# Substitutions in a minibinder against the rRNA methyltransferase RsmD

A surface that mixes charged and greasy side chains poses a chemical problem: a binder must cover the nonpolar groups without stranding the charges beside them. The site considered here, on the 16S rRNA (guanine(966)-N(2))-methyltransferase RsmD from a Spirochaetota bacterium, combined an exposed β-strand edge, helices rich in arginine and lysine, and several hydrophobic residues. All structures and binding effects described below came from computation, and none was measured.

Target sequence: MRKGLKLTGGSFAGKNIKVPAKGVRPATNLVREAIFSTLFSFFENGVSRLNVLDLFAGTGSLGFEALSRGASGVTFVDSGKESVRSIRINLEDLGFKGEVIWNNVIRFLKINRALSYDLIFMDPPYRYKRCPEVVDLLKQALGAQFASVLVYERSYEKELPGFGDDNEILKRKKYGQSELLYYRI

Starting binder sequence (64 residues): DDDDDDFFLVETVDNDSDSGSSSLRRRFRLYNYDGDDLFEISSDDNHELVNRIFEEALDYFDSQ

Predicted starting complex, target first:
Amino acid sequence: MRKGLKLTGGSFAGKNIKVPAKGVRPATNLVREAIFSTLFSFFENGVSRLNVLDLFAGTGSLGFEALSRGASGVTFVDSGKESVRSIRINLEDLGFKGEVIWNNVIRFLKINRALSYDLIFMDPPYRYKRCPEVVDLLKQALGAQFASVLVYERSYEKELPGFGDDNEILKRKKYGQSELLYYRI
Amino acid sequence: DDDDDDFFLVETVDNDSDSGSSSLRRRFRLYNYDGDDLFEISSDDNHELVNRIFEEALDYFDSQ
Repeated sequence: MRKGLKLTGGSFAGKNIKVPAKGVRPATNLVREAIFSTLFSFFENGVSRLNVLDLFAGTGSLGFEALSRGASGVTFVDSGKESVRSIRINLEDLGFKGEVIWNNVIRFLKINRALSYDLIFMDPPYRYKRCPEVVDLLKQALGAQFASVLVYERSYEKELPGFGDDNEILKRKKYGQSELLYYRI
Repeated sequence: DDDDDDFFLVETVDNDSDSGSSSLRRRFRLYNYDGDDLFEISSDDNHELVNRIFEEALDYFDSQ
């Protein structure tokens, strides 16, 4: 049996999601709880009824936490076959509605226009080099009047990432060797 | 990039609005690079068939 990952909040708190045996590392319980607690600073009812985009979804843990906490829907995008399989299994096992896209994130963003998401997770793989391009394409793909919150997880670095407008940073918080950056885009 | 012949796969899981059942419907769709829908299959009572077709498509296009 594969080791499960336990959801930390919402209607499915305590339920396990299946994770790939190798190659994908989910955010820790502490990080997931911190994200969803912080989102109340930006959304009056947390993620309830929000449309969510989970880029580089991996295990889908952030998207599934959002669904458990009442998100209206989650679109998962990942280029990894095992990630997509795991997400599909968990959507079925838990009875969630959602959309799973097996595609490259850059290509997904290039072919879509007028996307409407309230909340976007971006947790790219270690040493991913194209985050500025992803953010540029994401802003182009979103509607002109849409103000979305981007949650970006990366290894801690003293310098801010070289994308976006600095006055769009809503919050920055360090957790061990990682940090969470919250952007309005 | 220059991968004009690439495809992507989308699975949507939603409520079966036609049957009045609480069961979920799974839809598999295959798209070309331009976003044209090339193939679709769905079922509210044979999820194993939809799963098998998705897995075969995933294996096929991953090997490209």

In the starting model, the binder's first strand paired with the target strand through backbone hydrogen bonds to Gly98, Val100 and Trp102. The binder's helix lay against target Lys81, Val84, Arg85, Arg88 and Trp102. Each variant was compared with its parent sequence, meaning the best design at that point. All substitutions were in the binder.

## Y33S

Binder Tyr33, in a loop, rested against target Arg107. For Y33S, the predicted outcome was essentially no change in affinity, and the parent sequence was kept.

Ser33 only grazed target Ile111. Meanwhile, binder Phe8 picked up target Arg107 and Phe108, and the backbone of binder Phe7 formed a hydrogen bond to target Asn103. The tyrosine contact may have been worth little, or these gains may have offset its loss.

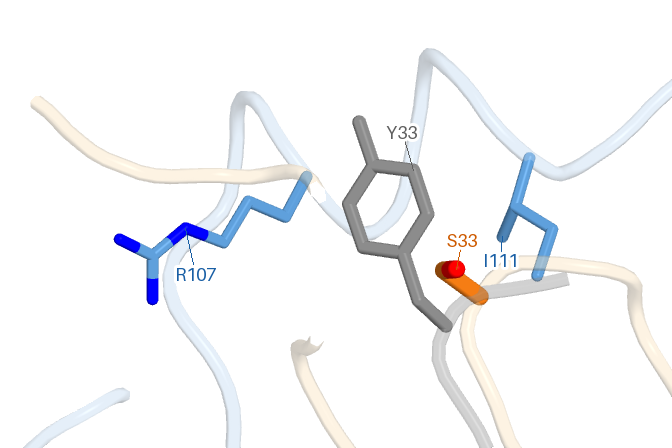
Y33S beside target Arg107 and Ile111, with the old side chain in gray, the new one in orange and target residues in blue. Each close-up shows one of several predicted models, with close polar atoms joined by dashes; the discussion ignores those that don't recur across predictions.

## L58F

Leu58, on the binder's helix, sat among target Lys81, Arg85 and Trp102. Introducing L58F was expected to make binding weaker, and it was not retained.

The variant could not be placed reliably on the target, so its contacts were unknown. Leucine suits a recess formed by an indole ring and the aliphatic stems of basic residues, and a larger, rigid phenyl ring may not have fitted there.

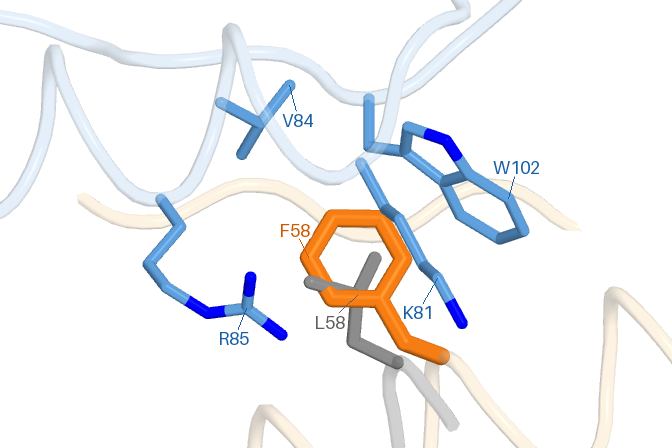
L58F with target Lys81, Val84, Arg85 and Trp102.

## F8W/N15T/R26E

On the binder's first strand, Phe8 contacted target Asn103 and Ile111, while Asn15 brushed Lys97. Arg26, on the second strand, formed a salt bridge with target Glu92 but also lay near the like charge of Arg88. Modelling of F8W/N15T/R26E indicated severely impaired binding, and the parent sequence stood.

No dependable complex emerged. Glutamate at position 26 would face the negative charge of Glu92, and tryptophan might crowd position 8, but the individual effects could not be separated.

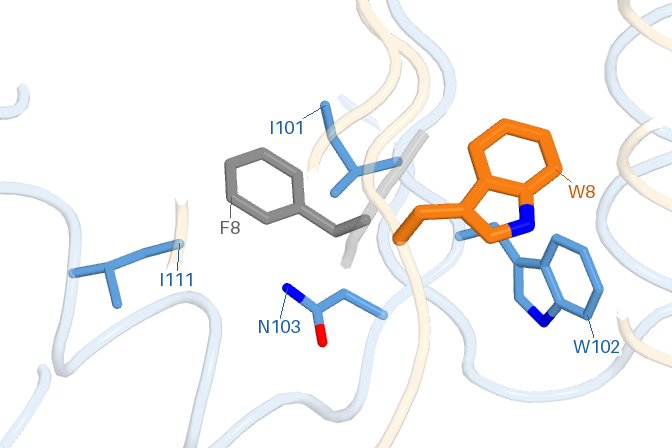
F8W with target Ile101, Trp102, Asn103 and Ile111.

## D6Y/E11R/D62I

Binder Asp6 (loop), Glu11 (first strand) and Asp62 (helix) formed salt bridges with target Arg107, Arg88 and Lys81, respectively. Glu11 also paired with the Val100 backbone, and Asp62 touched Trp102. Following D6Y/E11R/D62I, the binder was predicted to hold the target far less tightly, and the set was discarded.

The binding mode was unresolved. Stripping acidic groups from opposite a basic surface while placing an arginine next to Arg88 plausibly caused repulsion, although no one substitution could be blamed.

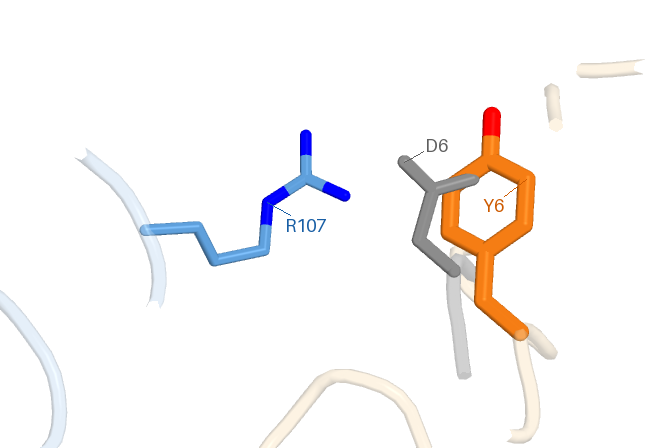
D6Y near target Arg107, with the variant laid onto the earlier design's pose.

## D59E

Asp59, on the binder's helix, made salt bridges to target Lys81 and Arg85. Once D59E was made, the modelled interaction was weakened, so aspartate was kept.

The model gave no trustworthy placement. Because the charge was unchanged, geometry was the likelier cause: an extra methylene may have carried the carboxylate past its best position between the basic groups.

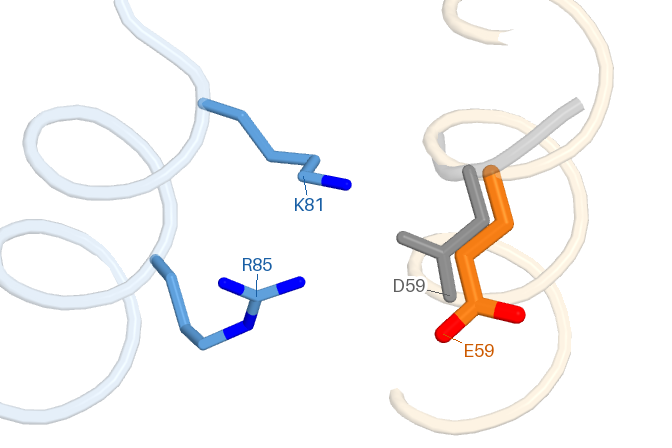
D59E with target Lys81 and Arg85.

## F8L

Binder Phe8 lay against target Asn103 and Ile111. For F8L, the predicted outcome was a loss of affinity, and the parent sequence was unchanged.

The new contacts could not be established with confidence. Leucine is also hydrophobic, so its shorter, branched shape may simply have covered this patch less well.

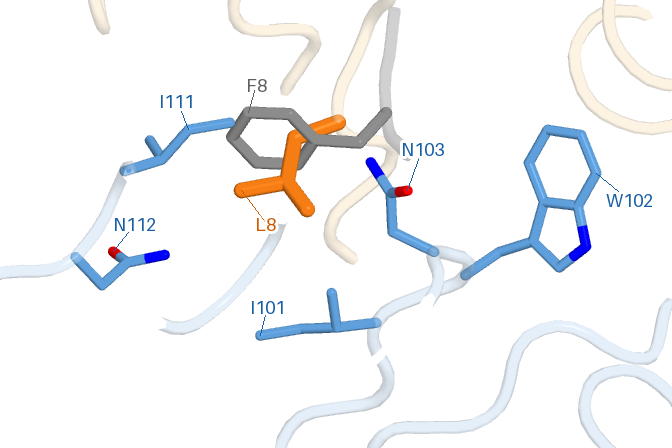
F8L with target Ile101, Trp102, Asn103, Ile111 and Asn112.

## E11K/D59G

Binder Glu11 paired its charge with target Arg88 and its backbone with Val100, while Asp59 engaged Lys81 and Arg85. Adding E11K/D59G was expected to make binding much weaker, and neither substitution was carried forward.

No reliable arrangement was found. Lysine would bring a positive charge up to Arg88, while glycine would remove the salt bridges at position 59 and might loosen the helix. Either or both could have been responsible.

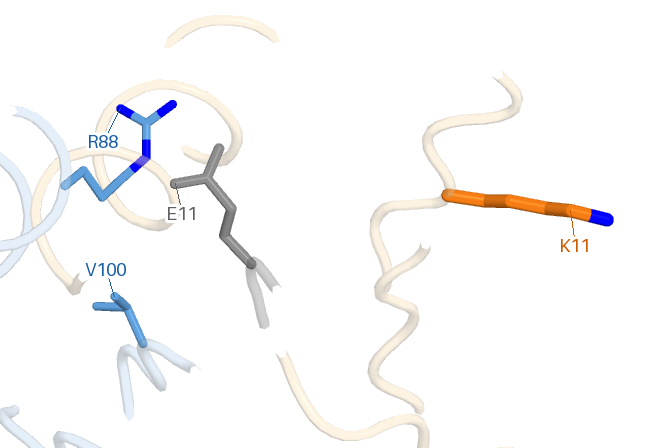
E11K near target Arg88 and Val100, with the variant laid onto the earlier design's pose.

## V13L/D62A

Val13, on the binder's first strand, touched target Lys97 and hydrogen-bonded to the Gly98 backbone. Binder Asp62 contacted Trp102 and formed a salt bridge with Lys81. Modelling of V13L/D62A indicated improved binding, and this variant became the parent sequence.

Leu13 kept the backbone bond and reached target Leu91 and Glu92, while Ala62 still touched Lys81 without the salt bridge. Binder Phe7 gained a backbone hydrogen bond to Asn103, and Phe8 gained contact with Arg107. Burial against Leu91 was a plausible source of the gain, but alanine also favors helices, and neither substitution was tested alone.

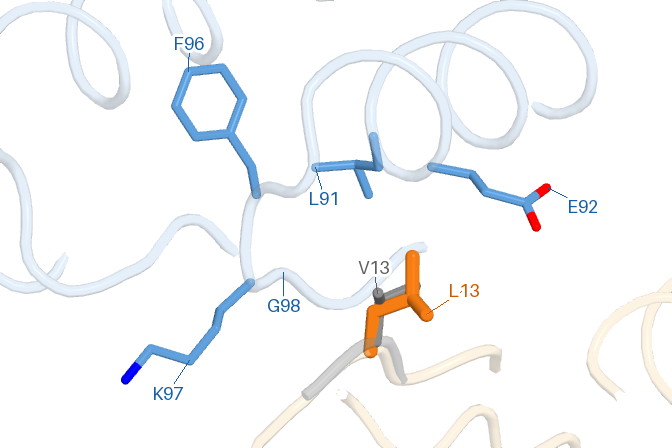
V13L with target Leu91, Glu92, Phe96, Lys97 and Gly98.

## L9F/D59E

Leu9, on the binder's first strand, met target Trp102 through both side-chain packing and backbone hydrogen bonding. Binder Asp59 bridged Lys81 and Arg85. Following L9F/D59E, the binder was predicted to bind far less tightly, and the pair was dropped.

The complex could not be modelled with confidence. D59E had already been unfavorable alone. The larger loss here hinted that phenylalanine also crowded Trp102, though the parent sequence differed between the two tests.

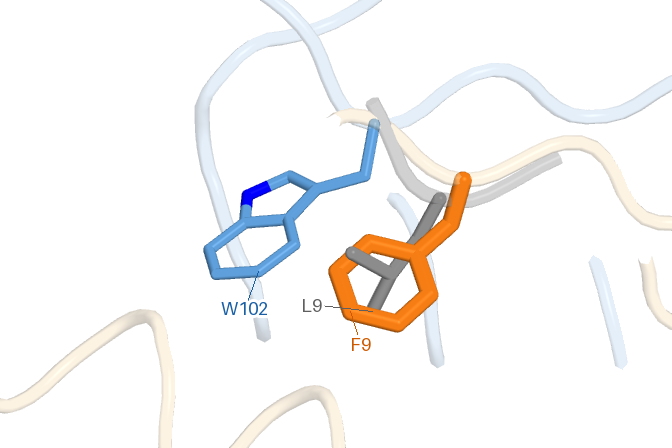
L9F with target Trp102.

## Y33S in the V13L/D62A background

Binder Tyr33 still leaned on target Arg107. Once Y33S was made, the computed interaction was about as strong as in the parent sequence, which was retained.

Ser33 again made only glancing contact with Ile111, this time with no compensating gains elsewhere. This supported the view that the tyrosine contributed little.

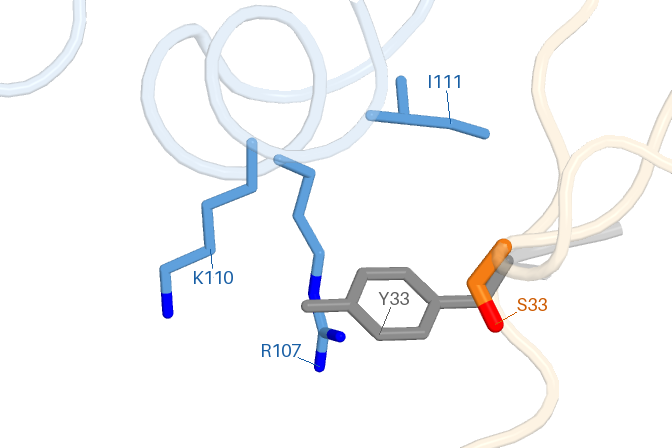
Y33S with target Arg107, Lys110 and Ile111.

## F8M

In the parent sequence, binder Phe8 now contacted target Asn103, Arg107, Phe108 and Ile111. For F8M, the predicted outcome was a gain of affinity, and the substitution was carried forward.

Met8 kept Asn103 and Ile111 and reached Ile101, giving up Arg107 and Phe108. The hydrogen bond from binder Phe7 to Asn103 and the contact of binder Leu13 with Glu92 were also lost. A long, unbranched side chain may have settled between the target isoleucines in a way that leucine could not.

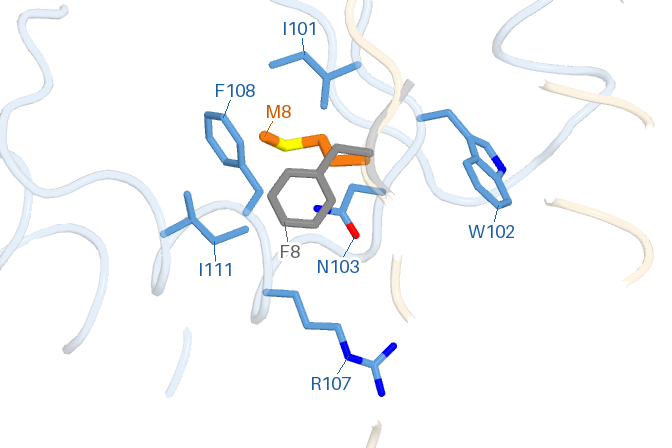
F8M with target Ile101, Trp102, Asn103, Arg107, Phe108 and Ile111.

## M8Y

Binder Met8 lay against target Ile101, Asn103 and Ile111. Introducing M8Y was expected to make binding tighter, and this variant became the parent sequence.

Tyr8 touched Asn103 and Ile111 but not Ile101, and binder Thr12 exchanged its hydrogen bond to target Glu99 for a packing contact. These contacts did not explain the gain. A ring with a polar tip might suit a partly exposed patch, but no hydrogen bond from the hydroxyl was seen.

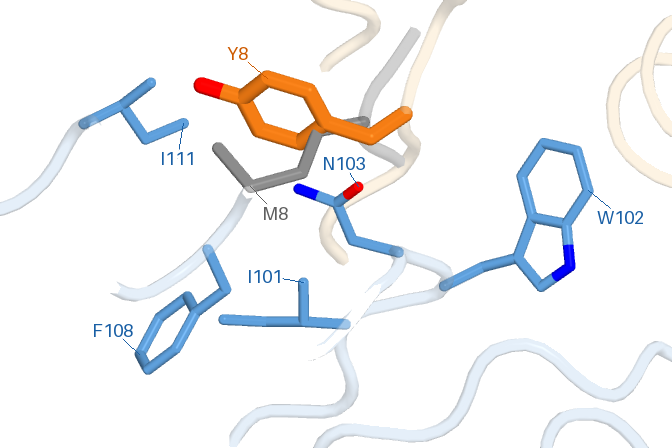
M8Y with target Ile101, Trp102, Asn103, Phe108 and Ile111.

## L13F/L24V/N51P

Binder Leu13 lay against target Leu91 and, less consistently, Glu92. Leu24, on the second strand, skimmed target Gly95, Phe96 and Lys97, and Asn51, in the helix, hydrogen-bonded to Arg88. Modelling of L13F/L24V/N51P indicated severely impaired binding, and the set was rejected.

Phe13 kept its backbone bond to Gly98 and spread across Arg88, Leu91, Glu92 and Val100, while Val24 rested on Gly95. Pro51 scarcely reached Arg88, and binder Glu11 lost its packing against that residue. Binder Thr12 returned to hydrogen bonding with Glu99. Proline may have distorted the helix, or the phenyl ring may have crowded Arg88. In either case, broader contact at position 13 did not ensure a better design.

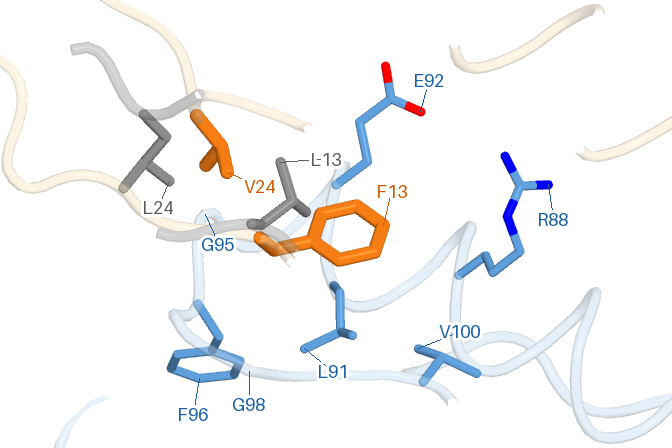
L13F and L24V with target Arg88, Leu91, Glu92, Gly95, Phe96, Gly98 and Val100.

## D5S/E11F/L13I

Asp5, in a binder loop, had no persistent target contact. Binder Glu11 formed its salt bridge with target Arg88, and Leu13 lay by Leu91 and Glu92. Following D5S/E11F/L13I, the binder was predicted to bind more tightly, and all three substitutions were carried forward.

Ser5 stayed clear of the target. Phe11 packed against Arg88 and Val100, Ile13 packed against Leu91 and Lys97, and both kept their backbone hydrogen bonds. Binder Asn51 gained packing with Arg88 and a hydrogen bond to Glu92, Thr12 regained its hydrogen bond to Glu99, and Arg26 no longer lay close to Arg88. An aromatic ring can cover an arginine while burying a neighboring valine, and β-branched isoleucine suits a strand. Both could have helped, but neither was isolated.

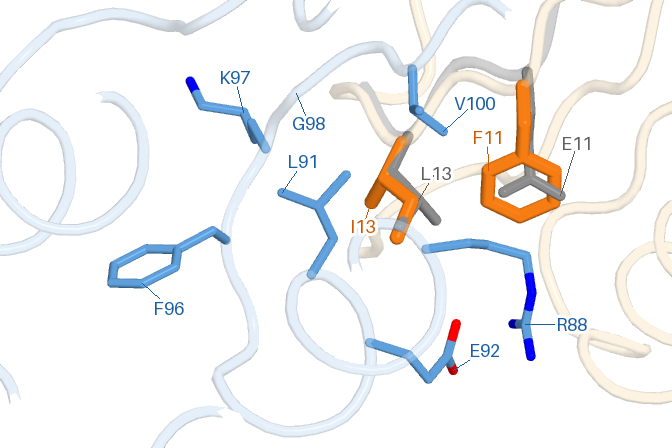
L13I and E11F with target Arg88, Leu91, Glu92, Phe96, Lys97, Gly98 and Val100.

## F11A/L58H/S63N

Binder Phe11 covered target Arg88 and Val100, and Leu58 nestled among Lys81, Val84, Arg85 and Trp102. Ser63, in the binder's terminal loop, had no lasting contact. Once F11A/L58H/S63N was made, the modelled interaction was greatly weakened, and the parent sequence was kept.

No credible complex was obtained. Alanine would leave Arg88 and Val100 uncovered, and histidine would put a polar ring into a largely nonpolar recess. These seemed likelier causes than S63N, though their shares were unknown.

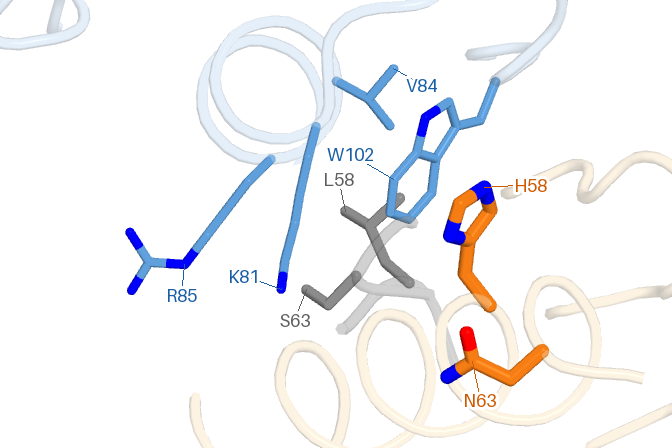
L58H and S63N, shown with target Lys81, Val84, Arg85 and Trp102.

## The resulting design and what the target favors

The best design overall carried D5S/F8Y/E11F/V13I/D62A relative to the start. It was predicted to bind far better than the starting binder, with a confidently modelled interface.

Final binder sequence: DDDDSDFYLVFTIDNDSDSGSSSLRRRFRLYNYDGDDLFEISSDDNHELVNRIFEEALDYFASQ

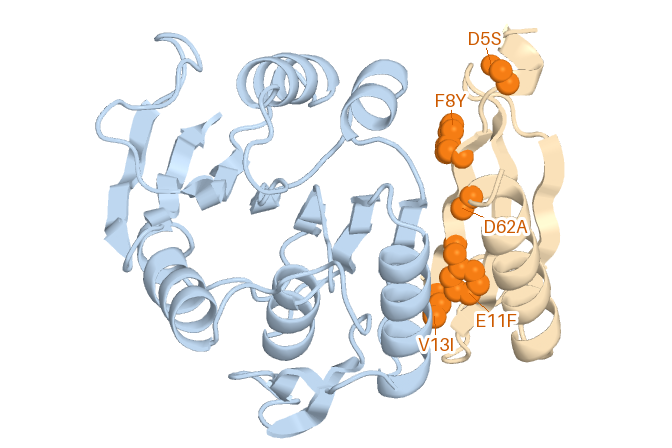
The whole final complex, with the target in pale blue, the binder in pale orange and the side chains that differ from the start as orange spheres.

The predictions favored a binder strand paired through positions 9, 11 and 13 with the backbone of target Trp102, Val100 and Gly98, and carrying mostly hydrophobic side chains. The best combination placed leucine at 9 against Trp102, phenylalanine at 11 over Arg88 and Val100, and isoleucine at 13 against Leu91. At position 8, beside target Asn103 and Ile111, tyrosine was preferred to methionine and methionine to phenylalanine, whereas leucine did worse than phenylalanine.

On the binder's helix, the predictions favored leucine over phenylalanine at 58 and aspartate over glutamate at 59, facing target Lys81 and Arg85. Binder Phe54 and Phe61 covered target Val84 and Trp102, and Glu55 paired with Arg85 and Arg88, but these positions were never varied. Binder Asn51 and Arg26 supplied polar partners for target Glu92. The tyrosine at 33 appeared dispensable, and the salt bridges at 11 and 62 were given up in variants with better predicted binding.

The clearest substitutions to avoid were F8L, L58F and D59E, each unfavorable on its own. The predictions also argued against a positive charge or alanine at 11, a negative charge at 26, larger rings at 8, 9 or 13, histidine at 58, and proline or glycine in the helix, although that evidence came only from combined substitutions.